# Editing a minibinder against a MarR family regulator

The target is a MarR family transcriptional regulator from a Candidatus Aminicenantes bacterium: MNMESENTGSENLESEIFSCLRRTINAVEIYSSKLKDKTGLNASQLSCLLVLEKTGPLSLSKLSKHVYLSPSMITSIVDQLEKRDLVERTRKSADRRVILIELTEKGKEVAQTALPSFQEQLTNNLKHLKEEEKKTLFDNLNKLLSIIVSEVLIDSSLLGGENRLVEVESSVLKQEGDS

The starting design is a 75-residue, four-helix minibinder: MSEERREKLIEFFMELFEQGFNGDNETRRRAFKEFRRKVKENGFSPEDVVEVLRENPEGRLKFIFIFLRVVLSSQ

A model of the two together, with the target as the first chain:
């Protein structure tokens, strides 16, 4: 009984990269579910509180753009947060009748305590990396984002389209990189 | 890129995410195809798309999440 069998043919790094991304996304979903159970707030609601805590008061239109939620969805979420006394609508300083969404004191407390947070735990673990290692990770994640964008824009066969990234990638990326 | 063009691209992302979160994978594929059509018809480059996503962590996560749902669950 020897070595074996160390499984061979596992040179498919793209599959392993997607597996890592899937695990990361699953961890975020599990954490969001735990937060929902504890707070009654879903990820979109918490994201709105985080944005407002970082930026201060925003109009519905600006909040919608920061969290990438449609106007109807953001209105519903803000209604739900207002019912829970986590945000309020104000018009105090708006001559043009602009309604701003602002955290209440309770909303600020939730944002500051409920959101220590998968992101904060990850940040603490990342501090064990050297600065150069963190930069390499950041650069590689940005490369991955660019690859995903290219897959979407070339109507890739991964999305049921006619093109494959391998056949188009280098020419499309080089031509599109002329900025 | 101008602020007006950036806001237009953000609107295309919002449409993609609205369909992509609540739909099945066929709906997600159509949403990506529609997003691609709008991006190309309005002259946005892949670099424009990446630039907007890089500036917004929520958009990055949603874009990657919807993409991976299609790719990893295309059964």
């Amino acid at each position: 009984m020897n070595m074996e069998s160390e499984n061979t043919g596992s040179e498919n790094l793209e599959s392993e990269i997607f597996s890592c991304l899937r695990r990361t996304i699953n961890a975020v979903e599990i954490y969001s579910s735990k937060l929902k159970d504890k707070t009654g707030l879903n990820a979109s609601q918490l994201s709105c509180l985080l944005v407002l805590e970082k930026t201060g008061p925003l109009s519905l239109s600006k909040l919608s753009k920061h969290v990438y939620l449609s106007p109807s969805m953001i209105t519903s979420i803000v209604d739900q947060l207002e019912k829970r006394d986590l945000v309020e609508r104000t018009r105090k300083s708006a001559d043009r009748r602009v309604i701003l969404i602002e955290l209440t004191e309770k909303g600020k407390e939730v944002a500051q305590t409920a959101l220590p947070s998968f992101q904060e735990q990850l940040t603490n673990n990342l501090k064990h990396l050297k600065e150069e290692e963190k930069k390499t990770l950041f650069d590689n994640l940005n490369k991955l984002l660019s690859i995903i964008v290219s897959e979407v824009l070339i109507d890739s066969s991964l999305l049921g389209g006619e093109n494959r990234l391998v056949e188009v990638e280098s020419s499309v990326l080089k031509q599109e990189g002329d900025s | 890129m101008s602020e007006e063009r950036r806001e237009k691209l953000i609107e295309f992302f919002m449409e993609l995410f609205e369909q992509g979160f609540n739909g099945d994978n066929e709906t997600r594929r159509r949403a990506f195809k529609e997003f691609r059509r709008k991006v190309k018809e309005n002259g946005f480059s892949p670099e424009d798309v990446v630039e907007v996503l890089r500036e917004n962590p929520e958009g990055r996560l949603k874009f990657i999440f919807i993409f991976l749902r299609v790719v990893l669950s295309s059964q």

Binder helix 1 lies against the target loop containing Y68, L69 and S70. Helices 2, 3 and 4 meet a hydrophobic stretch of the target from L145 to L159, and helix 4 also reaches the target helix bearing F18, I25 and E29.

All structures and binding outcomes here are computed, not measured. Each variant is built on and compared with the reference, the best design so far. Edits are always in the binder, and target residues are labelled as such.

## 1. F13L/N56H

The predicted effect of F13L/N56H on binding is neutral. In helix 1, the smaller L13 loses the contact that F13 makes with target Y68. In a loop, H56 keeps the asparagine's packing on that tyrosine and adds a hydrogen bond. The changes may offset each other, or both may matter little. The starting design remains the reference.

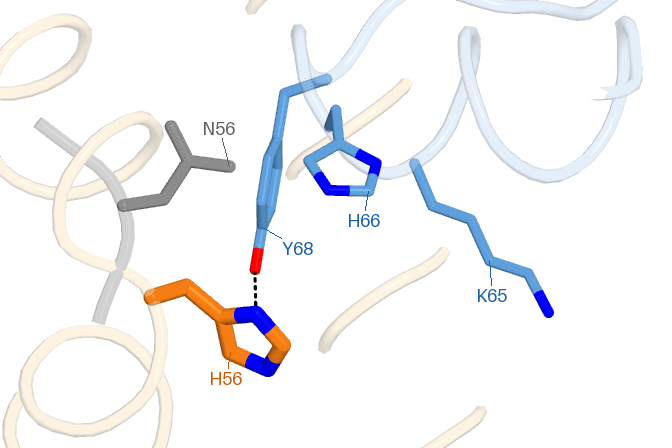
N56H beside target K65, H66 and Y68, with the old side chain gray, the new one orange and target residues blue. Each close-up shows one of several predicted models, with close polar atoms joined by dashes; the discussion ignores those that don't recur across predictions.

## 2. R29M/R36Y/K62F/F67H

It would seem that R29M/R36Y/K62F/F67H lowers predicted affinity. The variant cannot be placed reliably on the target, so only the old contacts are informative. In helix 2, R29 touches target L159 and R36 forms a salt bridge with target D155. In helix 4, K62 hydrogen-bonds to the backbone of target V67, while F67 packs against target I148, E151, V152 and L159. No single edit can be blamed, and none is kept.

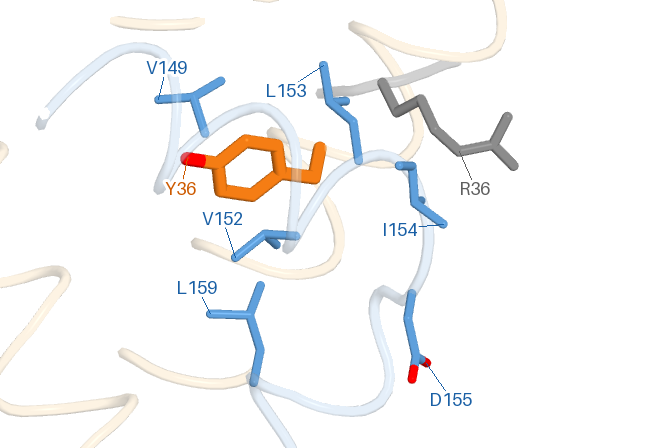
R36Y with target V152, L153, D155 and nearby residues.

## 3. E18M/G59L

The computed verdict on E18M/G59L is detrimental, and its binding position is uncertain. E18, in helix 1, hydrogen-bonds to target S70, a role that methionine fills poorly. G59, in helix 4, only grazes target Y68, and leucine might crowd that spot. Both edits are dropped.

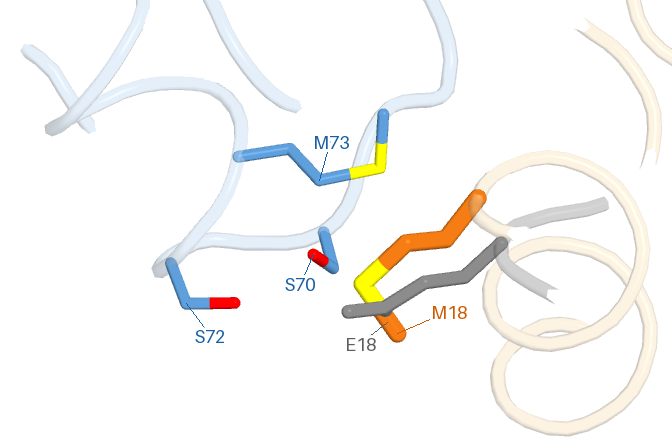
E18M with target S70, S72 and M73.

## 4. R29M/E47L

R29M/E47L renders the binder neither stronger nor weaker in the prediction. M29 packs on target L159 as the arginine does, and position 47, in helix 3, has no lasting target contact either way. The salt bridge from R36 to target D155 disappears, which suggests it is dispensable. The reference stands.

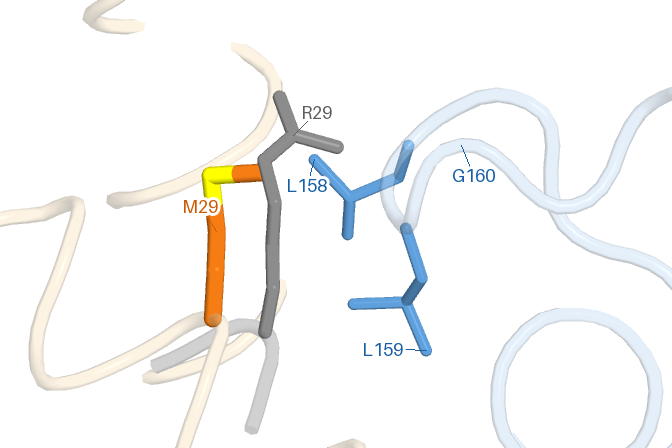
R29M with target L158, L159 and G160.

## 5. R29Y/F35L

The predicted effect of R29Y/F35L is unfavorable. Y29 gains hydrogen bonds to the target backbone at L159, G160 and G161. Further along helix 2, L35 only brushes target V152, where F35 packs. Lost hydrophobic packing may outweigh bonds to a probably flexible loop, although the edits are not separated. Neither is kept.

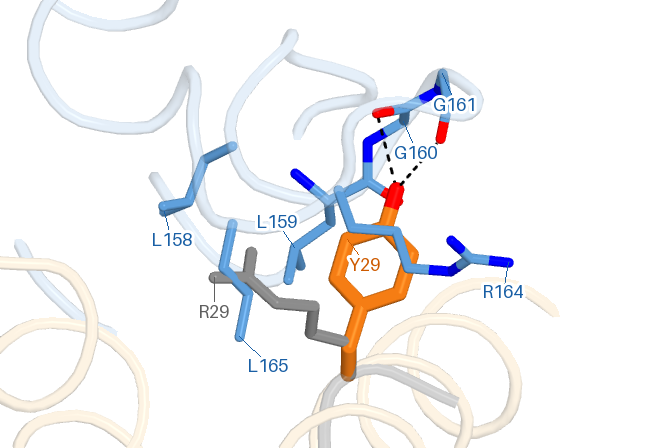
R29Y with target L159, G160, G161 and nearby residues.

## 6. R29Q/R69Y

R29Q/R69Y appears to leave predicted affinity where it was. Q29 still packs on target L159. In helix 4, Y69 gives up the arginine's salt bridge to target E29 and finds no stable replacement. Neither positive charge seems essential, and the reference is unchanged.

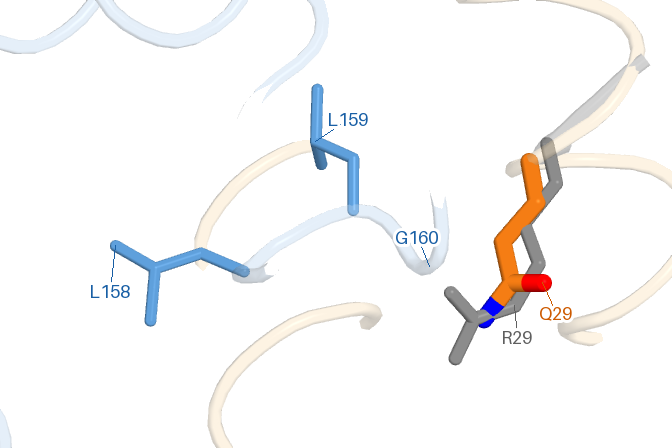
R29Q with target L158, L159 and G160.

## 7. N56T/F67L

For N56T/F67L, the computed verdict is strongly detrimental, with no dependable binding position. Leucine is hydrophobic, but it lacks the broad ring that F67 lays against target I148, E151 and V152. Branched threonine could also disturb the loop where N56 meets target Y68. Either might be responsible, and both are discarded.

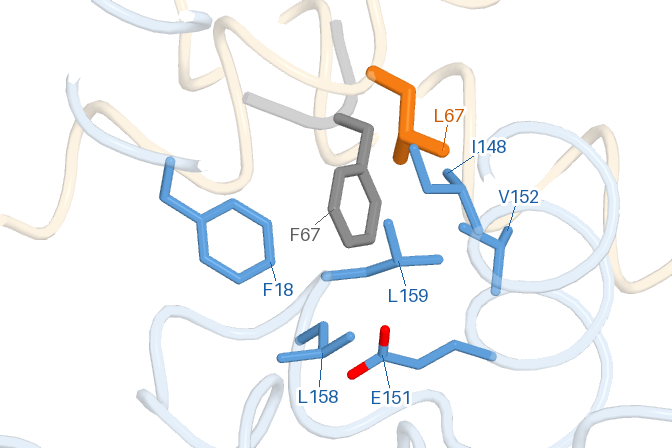
F67L with target I148, E151, V152, L159 and nearby residues.

## 8. E18Y/R36Q/V49T/L53M

E18Y/R36Q/V49T/L53M renders the binder much weaker in the prediction, and its placement is unresolved. The edits remove the carboxylate that bonds to target S70 and the charge that pairs with target D155. They also alter helix 3, where V49 packs on target V149 and L53 on target L145. A threonine hydroxyl may suit that greasy surface poorly, but the cause cannot be isolated. The reference stays.

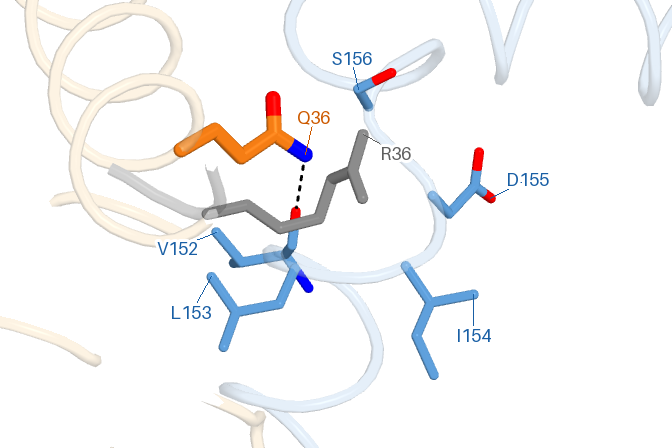
R36Q with target L153, D155 and nearby residues.

## 9. R29F/N56V/K62L/F65H

The predicted effect of R29F/N56V/K62L/F65H is unfavorable, again without a trustworthy model of the complex. Leucine's side chain cannot supply the hydrogen bond from K62 to the backbone of target V67. Histidine makes position 65 more polar where helix 4 packs on target I25 and E29. The edits next to target L159 and Y68, at 29 and 56, could also contribute. None is kept.

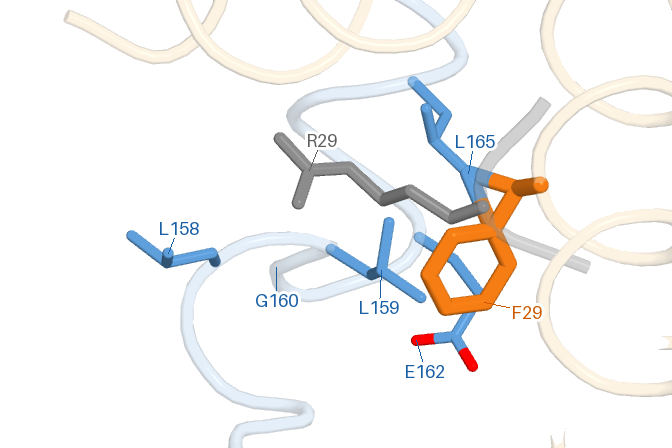
R29F with target L158, L159, G160 and nearby residues.

## 10. N56Y/G59F

It would seem that N56Y/G59F leaves predicted affinity lower. Both new rings pack on target Y68, which N56 already contacts and G59 hardly reaches. The added contact does not explain the decline, although two large rings might strain the start of helix 4. Both edits are set aside.

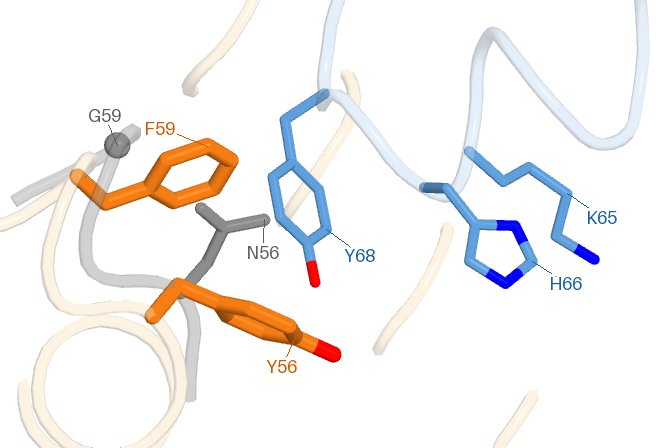
N56Y/G59F with target K65, H66 and Y68.

## 11. E18D/N22D

The computed verdict on E18D/N22D is beneficial. The shorter D18 keeps the hydrogen bond to target S70 and adds one to its backbone. In the loop after helix 1, D22 hydrogen-bonds to target S44, where N22 has no consistent contact. Short carboxylates are good acceptors for serine hydroxyls and backbone NH groups, which may explain the gain. M14 also now packs on target S70, while R36 loses target D155. This variant becomes the reference.

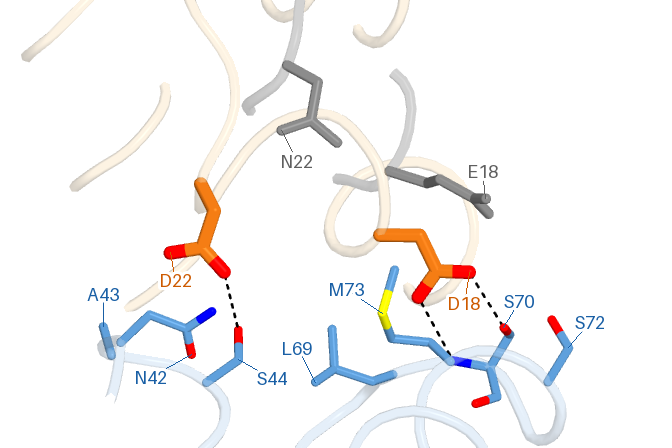
E18D/N22D with target S44, S70, M73 and nearby residues.

## 12. F21I/K33R

F21I/K33R renders the binder stronger in the prediction. At the end of helix 1, I21 only skims target A43 and S44, whereas F21 packs on the alanine. In helix 2, K33 hardly reaches target G160, but R33 hydrogen-bonds to the backbone of target L159 and packs on target G161. V71 also picks up contact with target L158. Arginine's reach is a plausible explanation, though I21 may contribute. Both edits enter the reference.

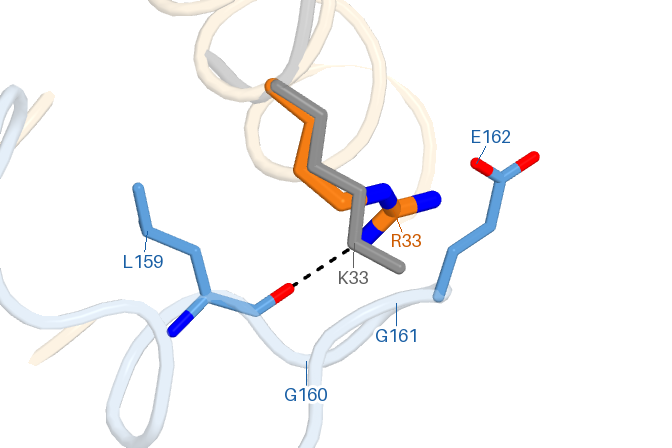
K33R with target L159, G160, G161 and E162.

## 13. R29L/V71T

The predicted effect of R29L/V71T is negligible. L29 leaves target L159 and only grazes target L173. Near the end of helix 4, T71 trades the valine's packing on target F18 and L158 for faint contact with target L158 and L159. These peripheral contacts seem to matter little, and the reference holds.

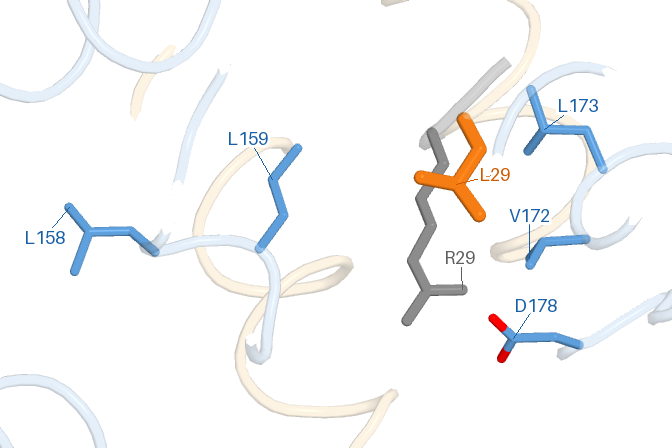
R29L with target L158, L159, L173 and nearby residues.

## 14. F13I/D22N

F13I/D22N seems to leave predicted affinity unchanged. I13 still packs on target Y68. Restoring N22 removes the hydrogen bond to target S44 and the packing on target N42, while F35 gains contact with target V152. This hints that D18 matters more than D22 in variant 11, though compensation is possible. The reference keeps F13 and D22.

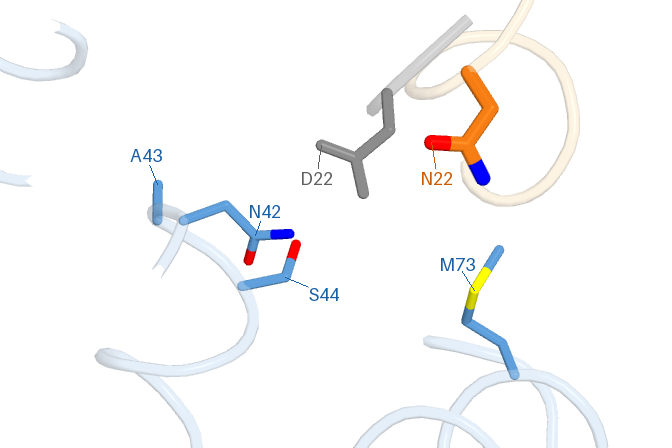
D22N with target N42, A43, S44 and M73.

## 15. I10F/G59N

For I10F/G59N, the computed verdict is strongly detrimental. F10, in helix 1, packs on target Y68 as isoleucine does, and N59 now packs there too. Elsewhere, M14 loses target K65 and R69 loses its packing on target E29, while R36 gains target V152. These shifts hardly explain so large a drop. Every replacement of G59 so far accompanies a decline, suggesting that the spot needs glycine's small size or flexibility. Neither edit is kept.

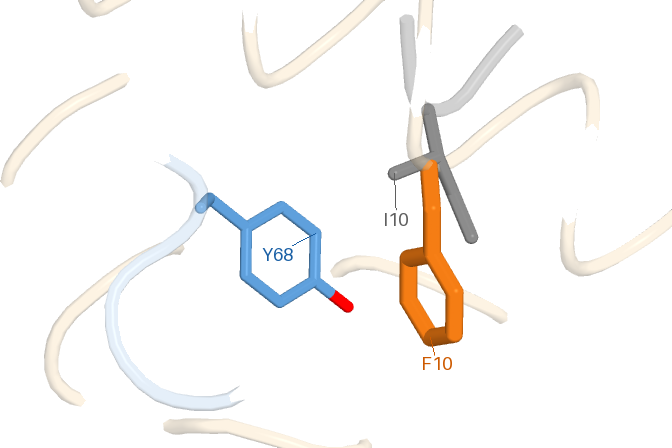
I10F with target Y68.

## 16. E7D/F67K

E7D/F67K renders the binder weaker in the prediction. Position 7, in helix 1, only brushes target K65 with either acid. K67 meets the same target residues as the phenylalanine, I148, E151 and V152, but a charged, flexible chain probably covers them less well. R29 and F32 also lose target L159, and D22 loses target N42, although F35 gains target V152. The reference stands.

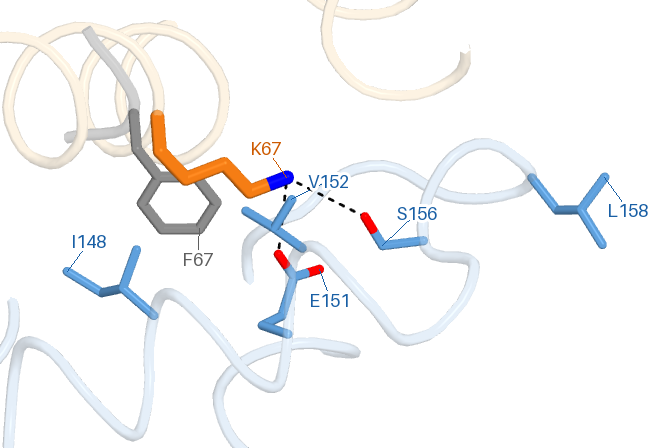
E7D/F67K shown at F67K, with target I148, E151, V152, S156 and L158.

## 17. I10D/I64M/F67Y/S73G

The predicted effect of I10D/I64M/F67Y/S73G is favorable. D10 retains packing on target Y68 and adds a hydrogen bond to it. In helix 4, the longer M64 reaches target L144 as well as L145 and I148. Y67 preserves the large ring and its contacts, and position 73 stays clear of the target. Elsewhere, D22 gains bonds to the backbone of target A43 and S44, K62 gains target L69, and M14 loses target K65. The credit cannot be divided, and all four edits are carried forward.

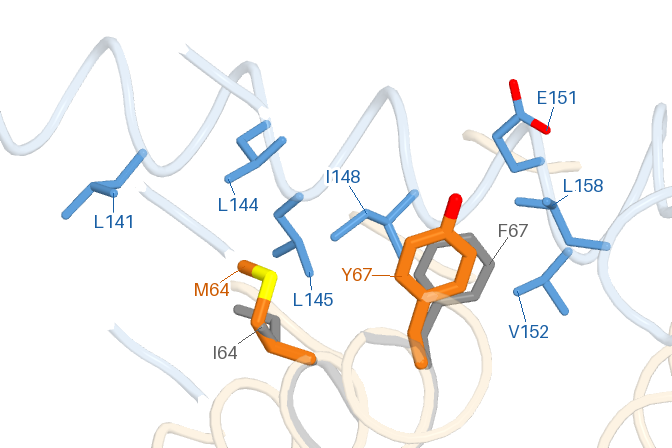
F67Y and I64M with target L144, L145, I148, E151, V152 and nearby residues.

## What this target wants from a binder

Variant 17 is the best design overall, with a confidently modelled interface and far better predicted binding than the start. It carries I10D/E18D/F21I/N22D/K33R/I64M/F67Y/S73G.

Its sequence is: MSEERREKLDEFFMELFDQGIDGDNETRRRAFREFRRKVKENGFSPEDVVEVLRENPEGRLKFMFIYLRVVLGSQ

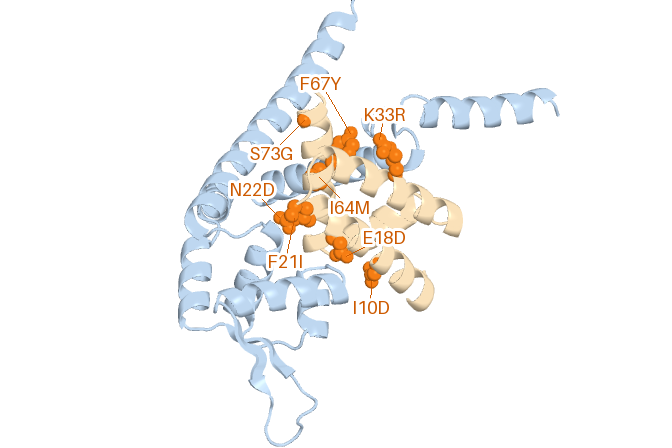
The final complex, with the target pale blue, the binder pale orange and side chains that differ from the start as orange spheres.

The predictions favor a broad hydrophobic face against target L144 to L153, supplied by binder F32, F35, V49, V50, L53, F63, M64 and position 67. Phenylalanine or tyrosine suits 67, whereas histidine, leucine and lysine appear only in variants predicted to bind less well. F65, L68 and L72 cover target I25, though their individual importance is untested.

Around that face, the predictions favor well-placed hydrogen bonds: aspartate at 18 for target S70, at 10 for target Y68 and, less clearly, at 22 for target S44. Arginine at 33 and lysine at 62 reach the target backbone. Position 29 tolerates methionine, glutamine or leucine, and the salt bridges from 36 and 69 seem optional.

The predictions argue against replacing G59, adding bulky rings around target Y68, putting large uncharged residues at 18, or giving up the large ring at 67. Because every variant combines edits, these preferences remain inferences.